Fitting a nanobody to the bacterial protein GX846_02815

The site on the bacterial UPF0235 protein GX846_02815 mixes greasy side chains with acidic and small polar ones, mostly along strands. A binder must cover the former while compensating the latter for the water it displaces. All structures and outcomes here are computed predictions, and none has been measured.

Target sequence: MKKRVPDSTFTDIDARIIPKSSRNEITALEQGIVKIRVTAPPVDGLANRAVIELISKKFKIPKKNIEIISGDKSKNKRIRVHGISCLDF

Starting nanobody: QVQLQESGGGLVMTGGSLRLSCAVSGRTSSIFVMAWFRQAPGKEREFVSGMLWILDLSYSADSVKDRFTISRDKTKNTVYLQMNSLKPEDTAVYYCAASRRLVSLRDPEPEYFDYWGQGTQVTVSS

Backbone model:
């Protein structure tokens, strides 16, 4: 029987973003760091939106539940995913 | 293929301090999260403190925050639990646990952890 997940629950992803890649891809590197490749260029939110869309698609989570909480203009980002306690990459 | 071995448990007086160690061996590159859990007689195993394996980012349960600190020695592949201001309510078997999944440290259920040590007894007396 599965325990109910509280509404305030979240899981943070520490990610290295690689923009202008040949494909969109999420790869778990090692030990808490995730590599995220996006085809979008690294300009004014385009790469950030692509990252959110990719996470949303991979884990089937609404985009509104995914936010970049630090590193908005950096290749090293912390991404908060609300409503989930465990992510299996 | 990760092995965990706890040590450092024992008998200590109320107000005392104790440091638990967890030696981590095997395929440590697969670990995302390390945590300490504890289990008192007749109770369910409960989260104590946890950390991301690489990052010095940790979280402790409300009942032990400001008294217990988790840390890691990268050169020895060892995780520690520093326990200060111990109370009789802290009496339990303490377990080291590891997960290959990214587990939220705000809701760390035992079922999310893949590897467990055998436990070490901590007894806090009056």
């Amino acid at each position: 029987m599965k325990k109910r997940v509280p509404d305030s629950t979240f899981t943070d992803i520490d990610a290295r973003i690689i923009p202008k890649s040949s494909r969109n891809e999420i790869t778990a590197l090692e030990q808490g760091i995730v590599k995220i490749r996006v085809t979008a260029p690294p300009v004014d939110g385009l790469a950030n939106r692509a990252v959110i869309e990719l996470i949303s698609k991979k884990f089937k989570i609404p985009k509104k539940n995914i936010e970049i909480i630090s590193g908005d203009k950096s290749k090293n980002k912390r991404i908060r995913v609300h409503g989930i306690s465990c992510l299996d990459f | 293929q990760v092995q965990l071995q706890e040590s450092g448990g024992g008998l200590v007086m109320t107000g005392g301090s104790l440091r638990l160690s967890c030696a981590v061996s095997g395929r440590t590159s697969s670990i995302f999260v390390m945590a300490w859990f504890r289990q008192a007689p007749g109770k369910e195993r409960e989260f104590v403190s946890g950390m991301l394996w690489i990052l010095d980012l940790s979280y402790s349960a409300d009942s032990v925050k400001d008294r217990f600190t988790i840390s890691r020695d990268k050169t020895k592949n060892t995780v520690y639990l520093q326990m200060n201001s111990l109370k009789p309510e802290d009496t339990a078997v303490y377990y080291c646990a590891a997960s290959r999944r990214l587990v939220s440290l705000r809701d760390p259920e035992p079922e999310y952890f893949d590897y467990w040590g055998q436990g070490t007894q901590v007894t806090v007396s009056s």

Numbering is sequential along each chain. Edited residues belong to the binder, and those they touch belong to the target. Each design builds on the best so far, the incumbent, and is compared with it. Edits carry forward only where stated.

What happens with leucine in place of Ser29 and tyrosine in place of Glu109? The serine, in CDR1, grazes Glu30 and Gln31; the glutamate, in CDR3, grazes Lys3.

Prediction: The design outperforms in silico and becomes the incumbent. Leu29 rests against Glu30 and Gln31 and gains a backbone hydrogen bond to Gln31, perhaps anchoring CDR1. Tyr109 brushes Ser85, to which the binder's Tyr112 now hydrogen-bonds.

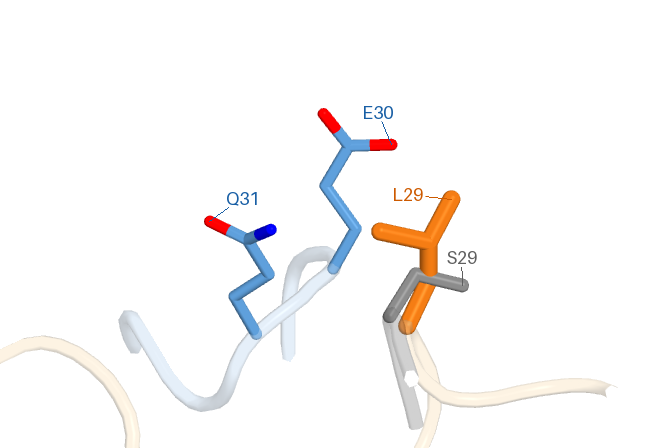
Leucine in place of Ser29 near target Glu30 and Gln31, with the old side chain gray, the new orange and the target blue. Each close-up shows one of several predicted models, with close polar atoms joined by dashes; the text goes by what most predictions agree on, which may be fewer bonds.

What about threonine in place of Leu57 and glutamate in place of Asp107? Leu57, in CDR2, skims Arg78, while Asp107 hydrogen-bonds to Thr9 and touches Ser85.

Prediction: Modelled affinity is higher, and both edits are kept. The contacts are essentially unchanged and do not explain why.

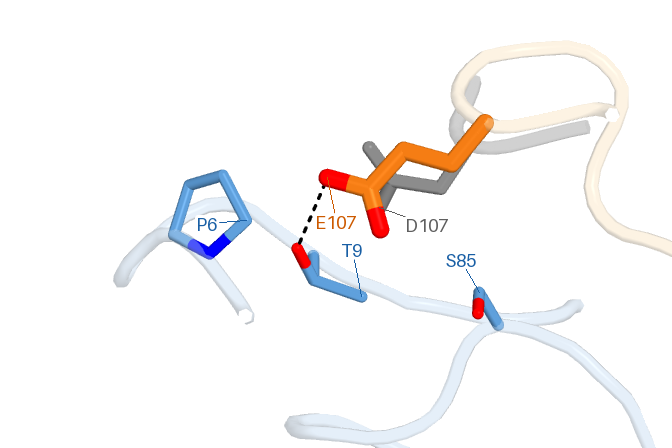
Glutamate in place of Asp107, near target Thr9 and Ser85.

How does aspartate in place of Ser104 fare alongside serine in place of Glu107? Ser104 touches Thr11, hydrogen-bonds to Phe10's backbone and pairs backbones with Ser85. Glu107 bonds to Thr9.

Prediction: The design underperforms in silico. Asp104 retains only Ser85, and Ser107 loses Thr9, although the binder's Arg106 picks up a bond to Phe10. Position 104 may tolerate charge poorly.

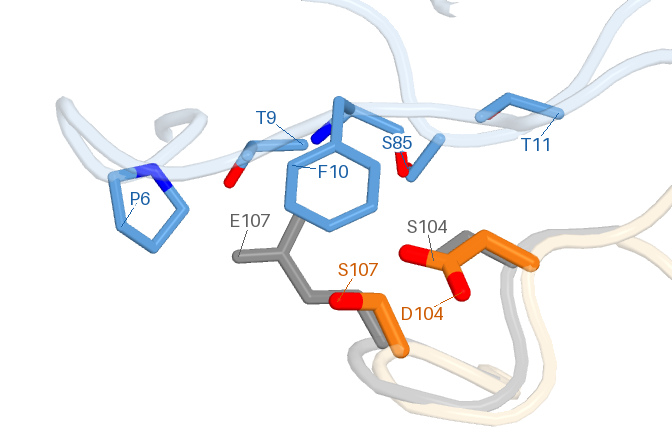
Aspartate in place of Ser104 and serine in place of Glu107, near target Thr9, Phe10 and Ser85.

What follows from tyrosine in place of Arg106, arginine in place of Glu107 and aspartate in place of Tyr112? The old residues contact, respectively, Phe10; Thr9 and Ser85; and Ser85 and Cys86.

Prediction: A computed gain makes this the incumbent. Tyr106 covers Thr9 and Phe10, Asp112 keeps the Ser85 hydrogen bond, and the binder's Tyr109 settles against Ser85. Added aromatic packing may outweigh Arg107's faint contact.

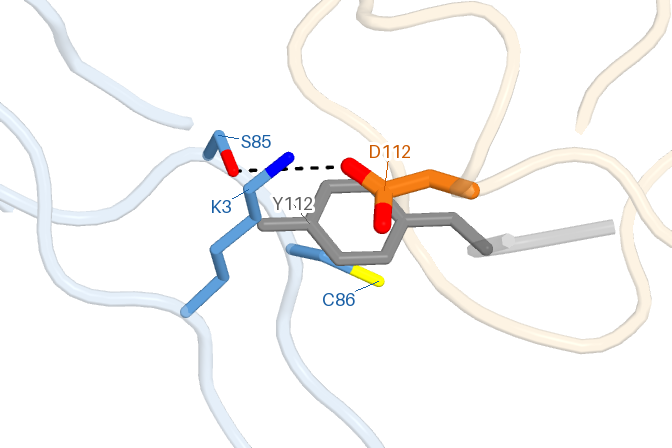
Aspartate in place of Tyr112, near target Lys3, Ser85 and Cys86.

What of arginine in place of Leu29 and proline in place of Arg107? Leu29 lies against Glu30 and Gln31, while Arg107 just reaches Ser8 and Thr9.

Prediction: This design is less likely to bind, by the model. Arg29 keeps the backbone bond but stops packing against Gln31. Pro107 meets Thr9 as the binder's Tyr106 leaves it. Either loss could matter.

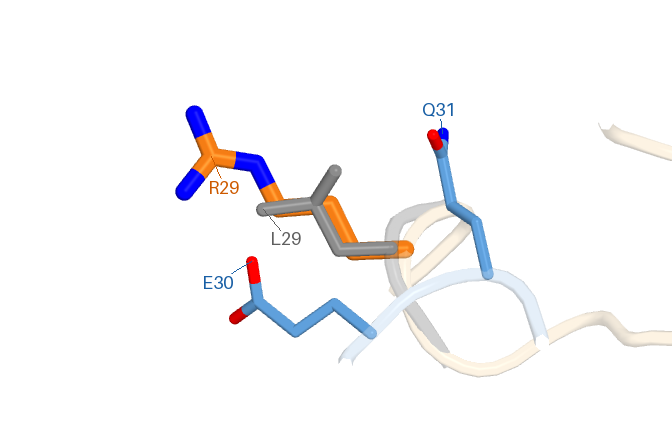
Arginine in place of Leu29, near target Glu30 and Gln31.

How does the interface take proline in place of Ile31 and tyrosine in place of Leu102? Ile31 grazes Gln31 and Gly32. Leu102 sits among Thr11, Ile13, Leu87 and Phe89, pairing backbones with Leu87.

Prediction: Modelled affinity is far lower. Tyr102 keeps the pairing but shifts toward Val34 and Gly32, Pro31 has no lasting contact, and the binder's Leu29 loses Gln31. The ring may be too large, or proline may distort CDR1.

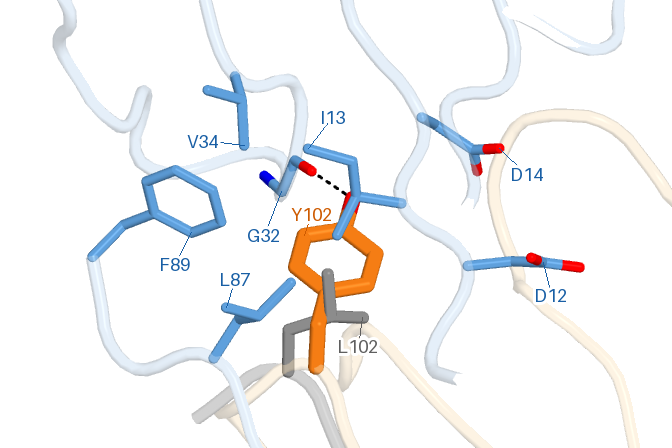
Tyrosine in place of Leu102, near target Ile13, Val34 and Phe89.

What comes of leucine in place of Phe32 and arginine in place of Tyr109? Phe32 leans on Gly32 and Phe89, and Tyr109 on Ser85.

Prediction: The computed loss is large. Arg109 hydrogen-bonds to Ser85, but Leu32 disengages and the binder's Leu29 releases Gln31. The phenyl ring may help seat CDR1.

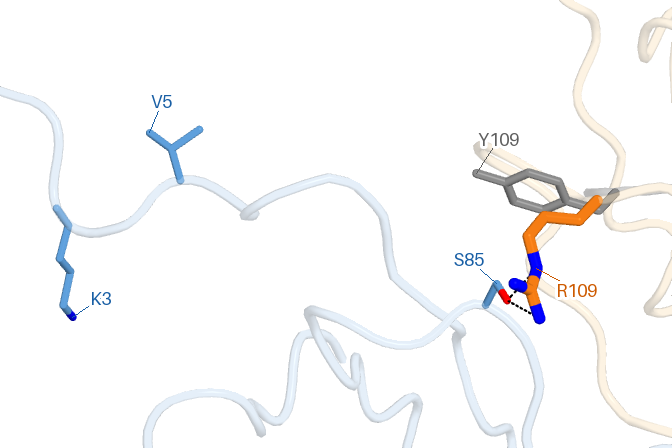
Arginine in place of Tyr109, near target Lys3, Val5 and Ser85.

And aspartate in place of Leu29, with lysine in place of Tyr106? The leucine contacts Glu30 and Gln31, and the tyrosine Thr9 and Phe10.

Prediction: Binding is far less likely, by the model, which finds no reliable arrangement. Repulsion between the binder's Asp29 and the target's Glu30 is one possible cause.

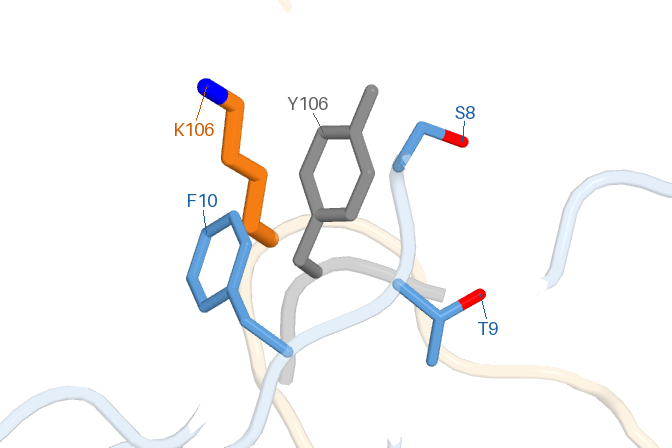
Lysine in place of Tyr106, with target Ser8, Thr9 and Phe10.

What results from proline in place of Leu55 and isoleucine in place of both Leu102 and Val103? Leu55 touches Asp14, Leu102 occupies the greasy patch around Ile13, and Val103 skims Thr11, Ser85 and Cys86.

Prediction: The design underperforms badly in silico, and its placement is uncertain. Branching near the backbone might disturb CDR3's fit, or proline might bend CDR2.

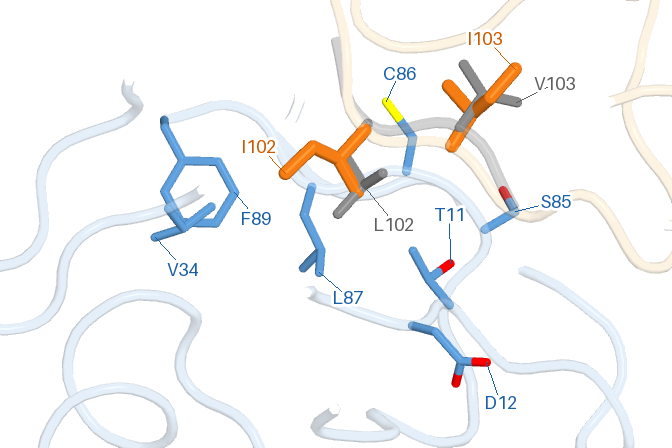
Isoleucine in place of Leu102 and Val103, with target Thr11, Leu87 and Phe89.

How about lysine in place of Thr57 and isoleucine in place of Arg101? In this incumbent, Thr57 hydrogen-bonds to Asp14 and Arg78, and Arg101 lies along Cys86 and Asp88.

Prediction: Expected affinity is much lower. Lys57 forms a salt bridge with Asp14 but approaches the positive Arg78. Ile101 preserves the packing yet removes a positive charge beside Asp88. Either electrostatic change could be responsible.

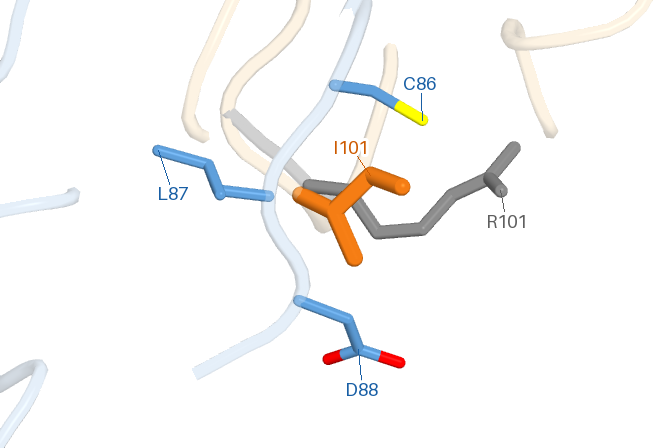
Isoleucine in place of Arg101, near target Cys86, Leu87 and Asp88.

What happens with lysine in place of Trp53, tryptophan in place of Leu102 and tyrosine in place of Arg107? Trp53 rests on Gln31, Leu102 fills the greasy patch, and Arg107 brushes Ser8 and Thr9.

Prediction: There is a large computed loss, with no dependable geometry to inspect. Tryptophan may overfill the patch, though the other edits could contribute.

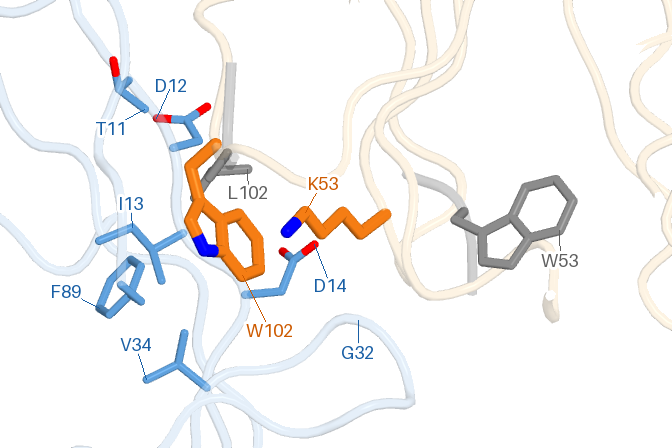
Tryptophan in place of Leu102 and lysine in place of Trp53, with target Ile13, Val34 and Phe89.

What of tryptophan in place of Phe32 and arginine in place of Ser104? Phe32 meets Gly32 and Phe89; Ser104 meets Phe10, Thr11 and Ser85.

Prediction: Modelled affinity falls sharply. Trp32 additionally reaches Ala28 and Val34, and Arg104 bonds to Thr9 instead of Phe10. However, the binder's Leu29 loses Gln31 and its Tyr106 loses Thr9, suggesting that the extra bulk displaces neighbors.

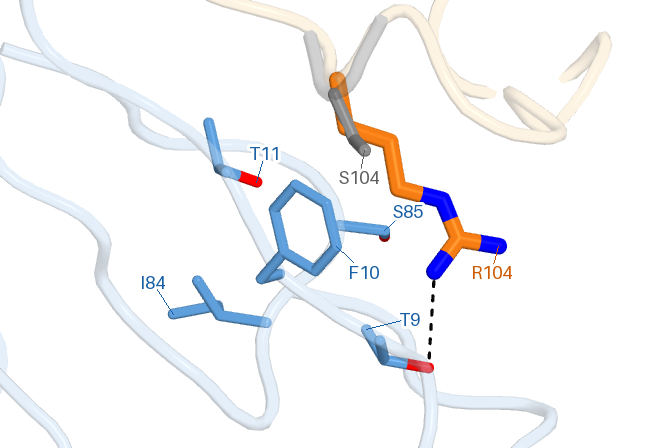
Arginine in place of Ser104, near target Thr9, Thr11 and Ser85.

How do alanine in place of Leu29, arginine in place of Ile31 and tyrosine in place of Arg101 fare? Leu29 covers Glu30 and Gln31, Ile31 skims Gln31 and Gly32, and Arg101 contacts Cys86 and Asp88.

Prediction: The design is much less likely to bind, by the model. No trustworthy pose emerges, so contacts cannot identify the cause.

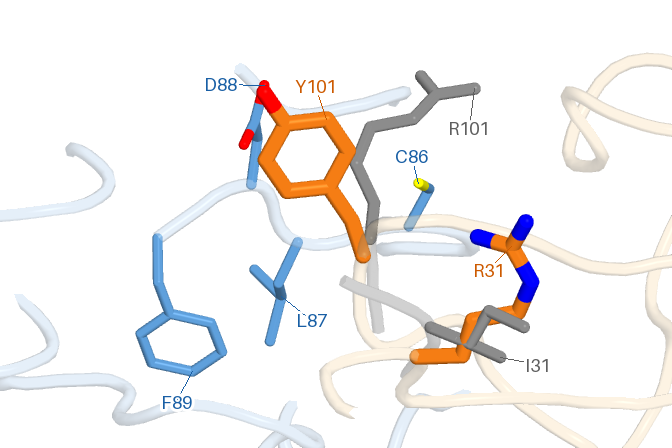
Tyrosine in place of Arg101 and arginine in place of Ile31, laid onto the incumbent's pose, with target Cys86, Asp88 and Phe89.

What about lysine in place of Ile54, valine in place of Thr57 and glycine in place of Ser104? Ile54 touches Gln31, Thr57 bonds to Asp14 and Arg78, and Ser104 bonds to Phe10 and Ser85.

Prediction: Computed affinity is about the same, and the incumbent stays. Lys54 still touches Gln31, Val57 loses its hydrogen bonds, and Gly104 keeps only the backbone pairing with Ser85. Both hydroxyls seem dispensable, unless lysine offsets their loss.

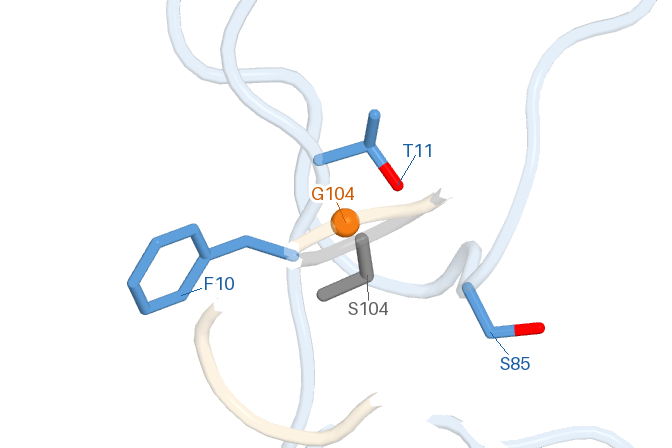
Glycine in place of Ser104, near target Phe10, Thr11 and Ser85.

What comes of tyrosine in place of Ile54, phenylalanine in place of Leu55 and methionine in place of Tyr109? The originals touch Gln31, Asp14 and Ser85, respectively.

Prediction: The design underperforms by a wide margin in silico. Tyr54 moves to Ile33, Phe55 stays on Asp14, and nearby binder residues gain contacts. Met109 disengages and the binder's Asp112 loses Cys86, so a loosened CDR3 may outweigh those additions.

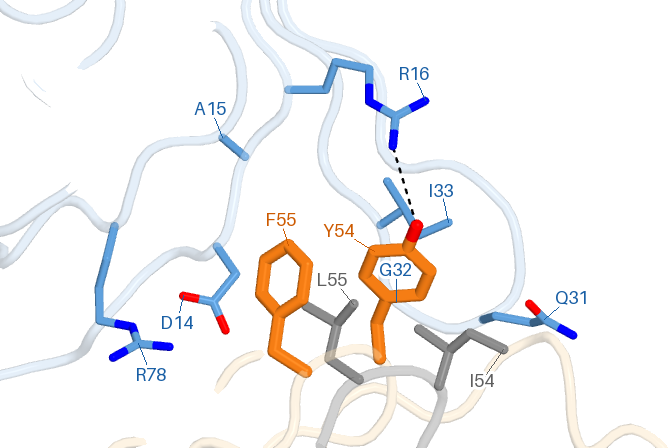
Tyrosine in place of Ile54 and phenylalanine in place of Leu55, near target Asp14, Gln31 and Ile33.

What follows from lysine in place of Tyr106, aspartate in place of Arg107 and tyrosine in place of Asp112? Tyr106 covers Thr9 and Phe10, Arg107 grazes Ser8 and Thr9, and Asp112 contacts Ser85 and Cys86.

Prediction: The modelled loss is large. Lys106 keeps Phe10 and bonds to Ser8's backbone but leaves Thr9, and Asp107 makes no stable contact. Tyr112 lies against Ser85 while the binder's Tyr109 ceases to. Aromatic packing from positions 106 and 109 again appears useful.

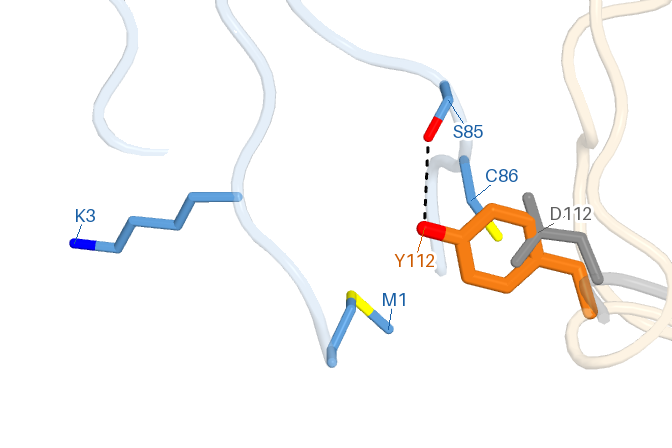
Tyrosine in place of Asp112, near target Lys3, Ser85 and Cys86.

The best overall is the fourth design, carrying Leu29, Thr57, Tyr106, Arg107, Tyr109 and Asp112. It far outperforms the start in silico, with a confidently modelled interface.

Final sequence: QVQLQESGGGLVMTGGSLRLSCAVSGRTLSIFVMAWFRQAPGKEREFVSGMLWILDTSYSADSVKDRFTISRDKTKNTVYLQMNSLKPEDTAVYYCAASRRLVSLYRPYPEDFDYWGQGTQVTVSS

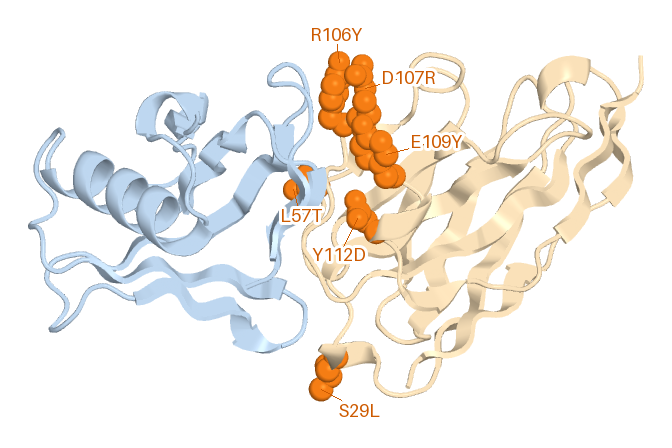
The final complex, target pale blue and binder pale orange, with side chains that differ from the start as orange spheres.

Because the edits come in groups, each position's preference is an inference. The predictions favor a binder held by backbone hydrogen bonds from positions 29, 102 and 104 to the target's Gln31, Leu87 and Ser85. They favor leucine at 29 and 102, phenylalanine at 32, and a small, uncharged residue at 104. Around that core, they favor tyrosines at 106 and 109, aspartate at 112 and arginine at 101, with a neutral residue at 57 between the target's Asp14 and Arg78. They disfavor charge at 29 or 104, lysine at 57 or 106, and extra bulk at 32 or 102, even when it adds contacts.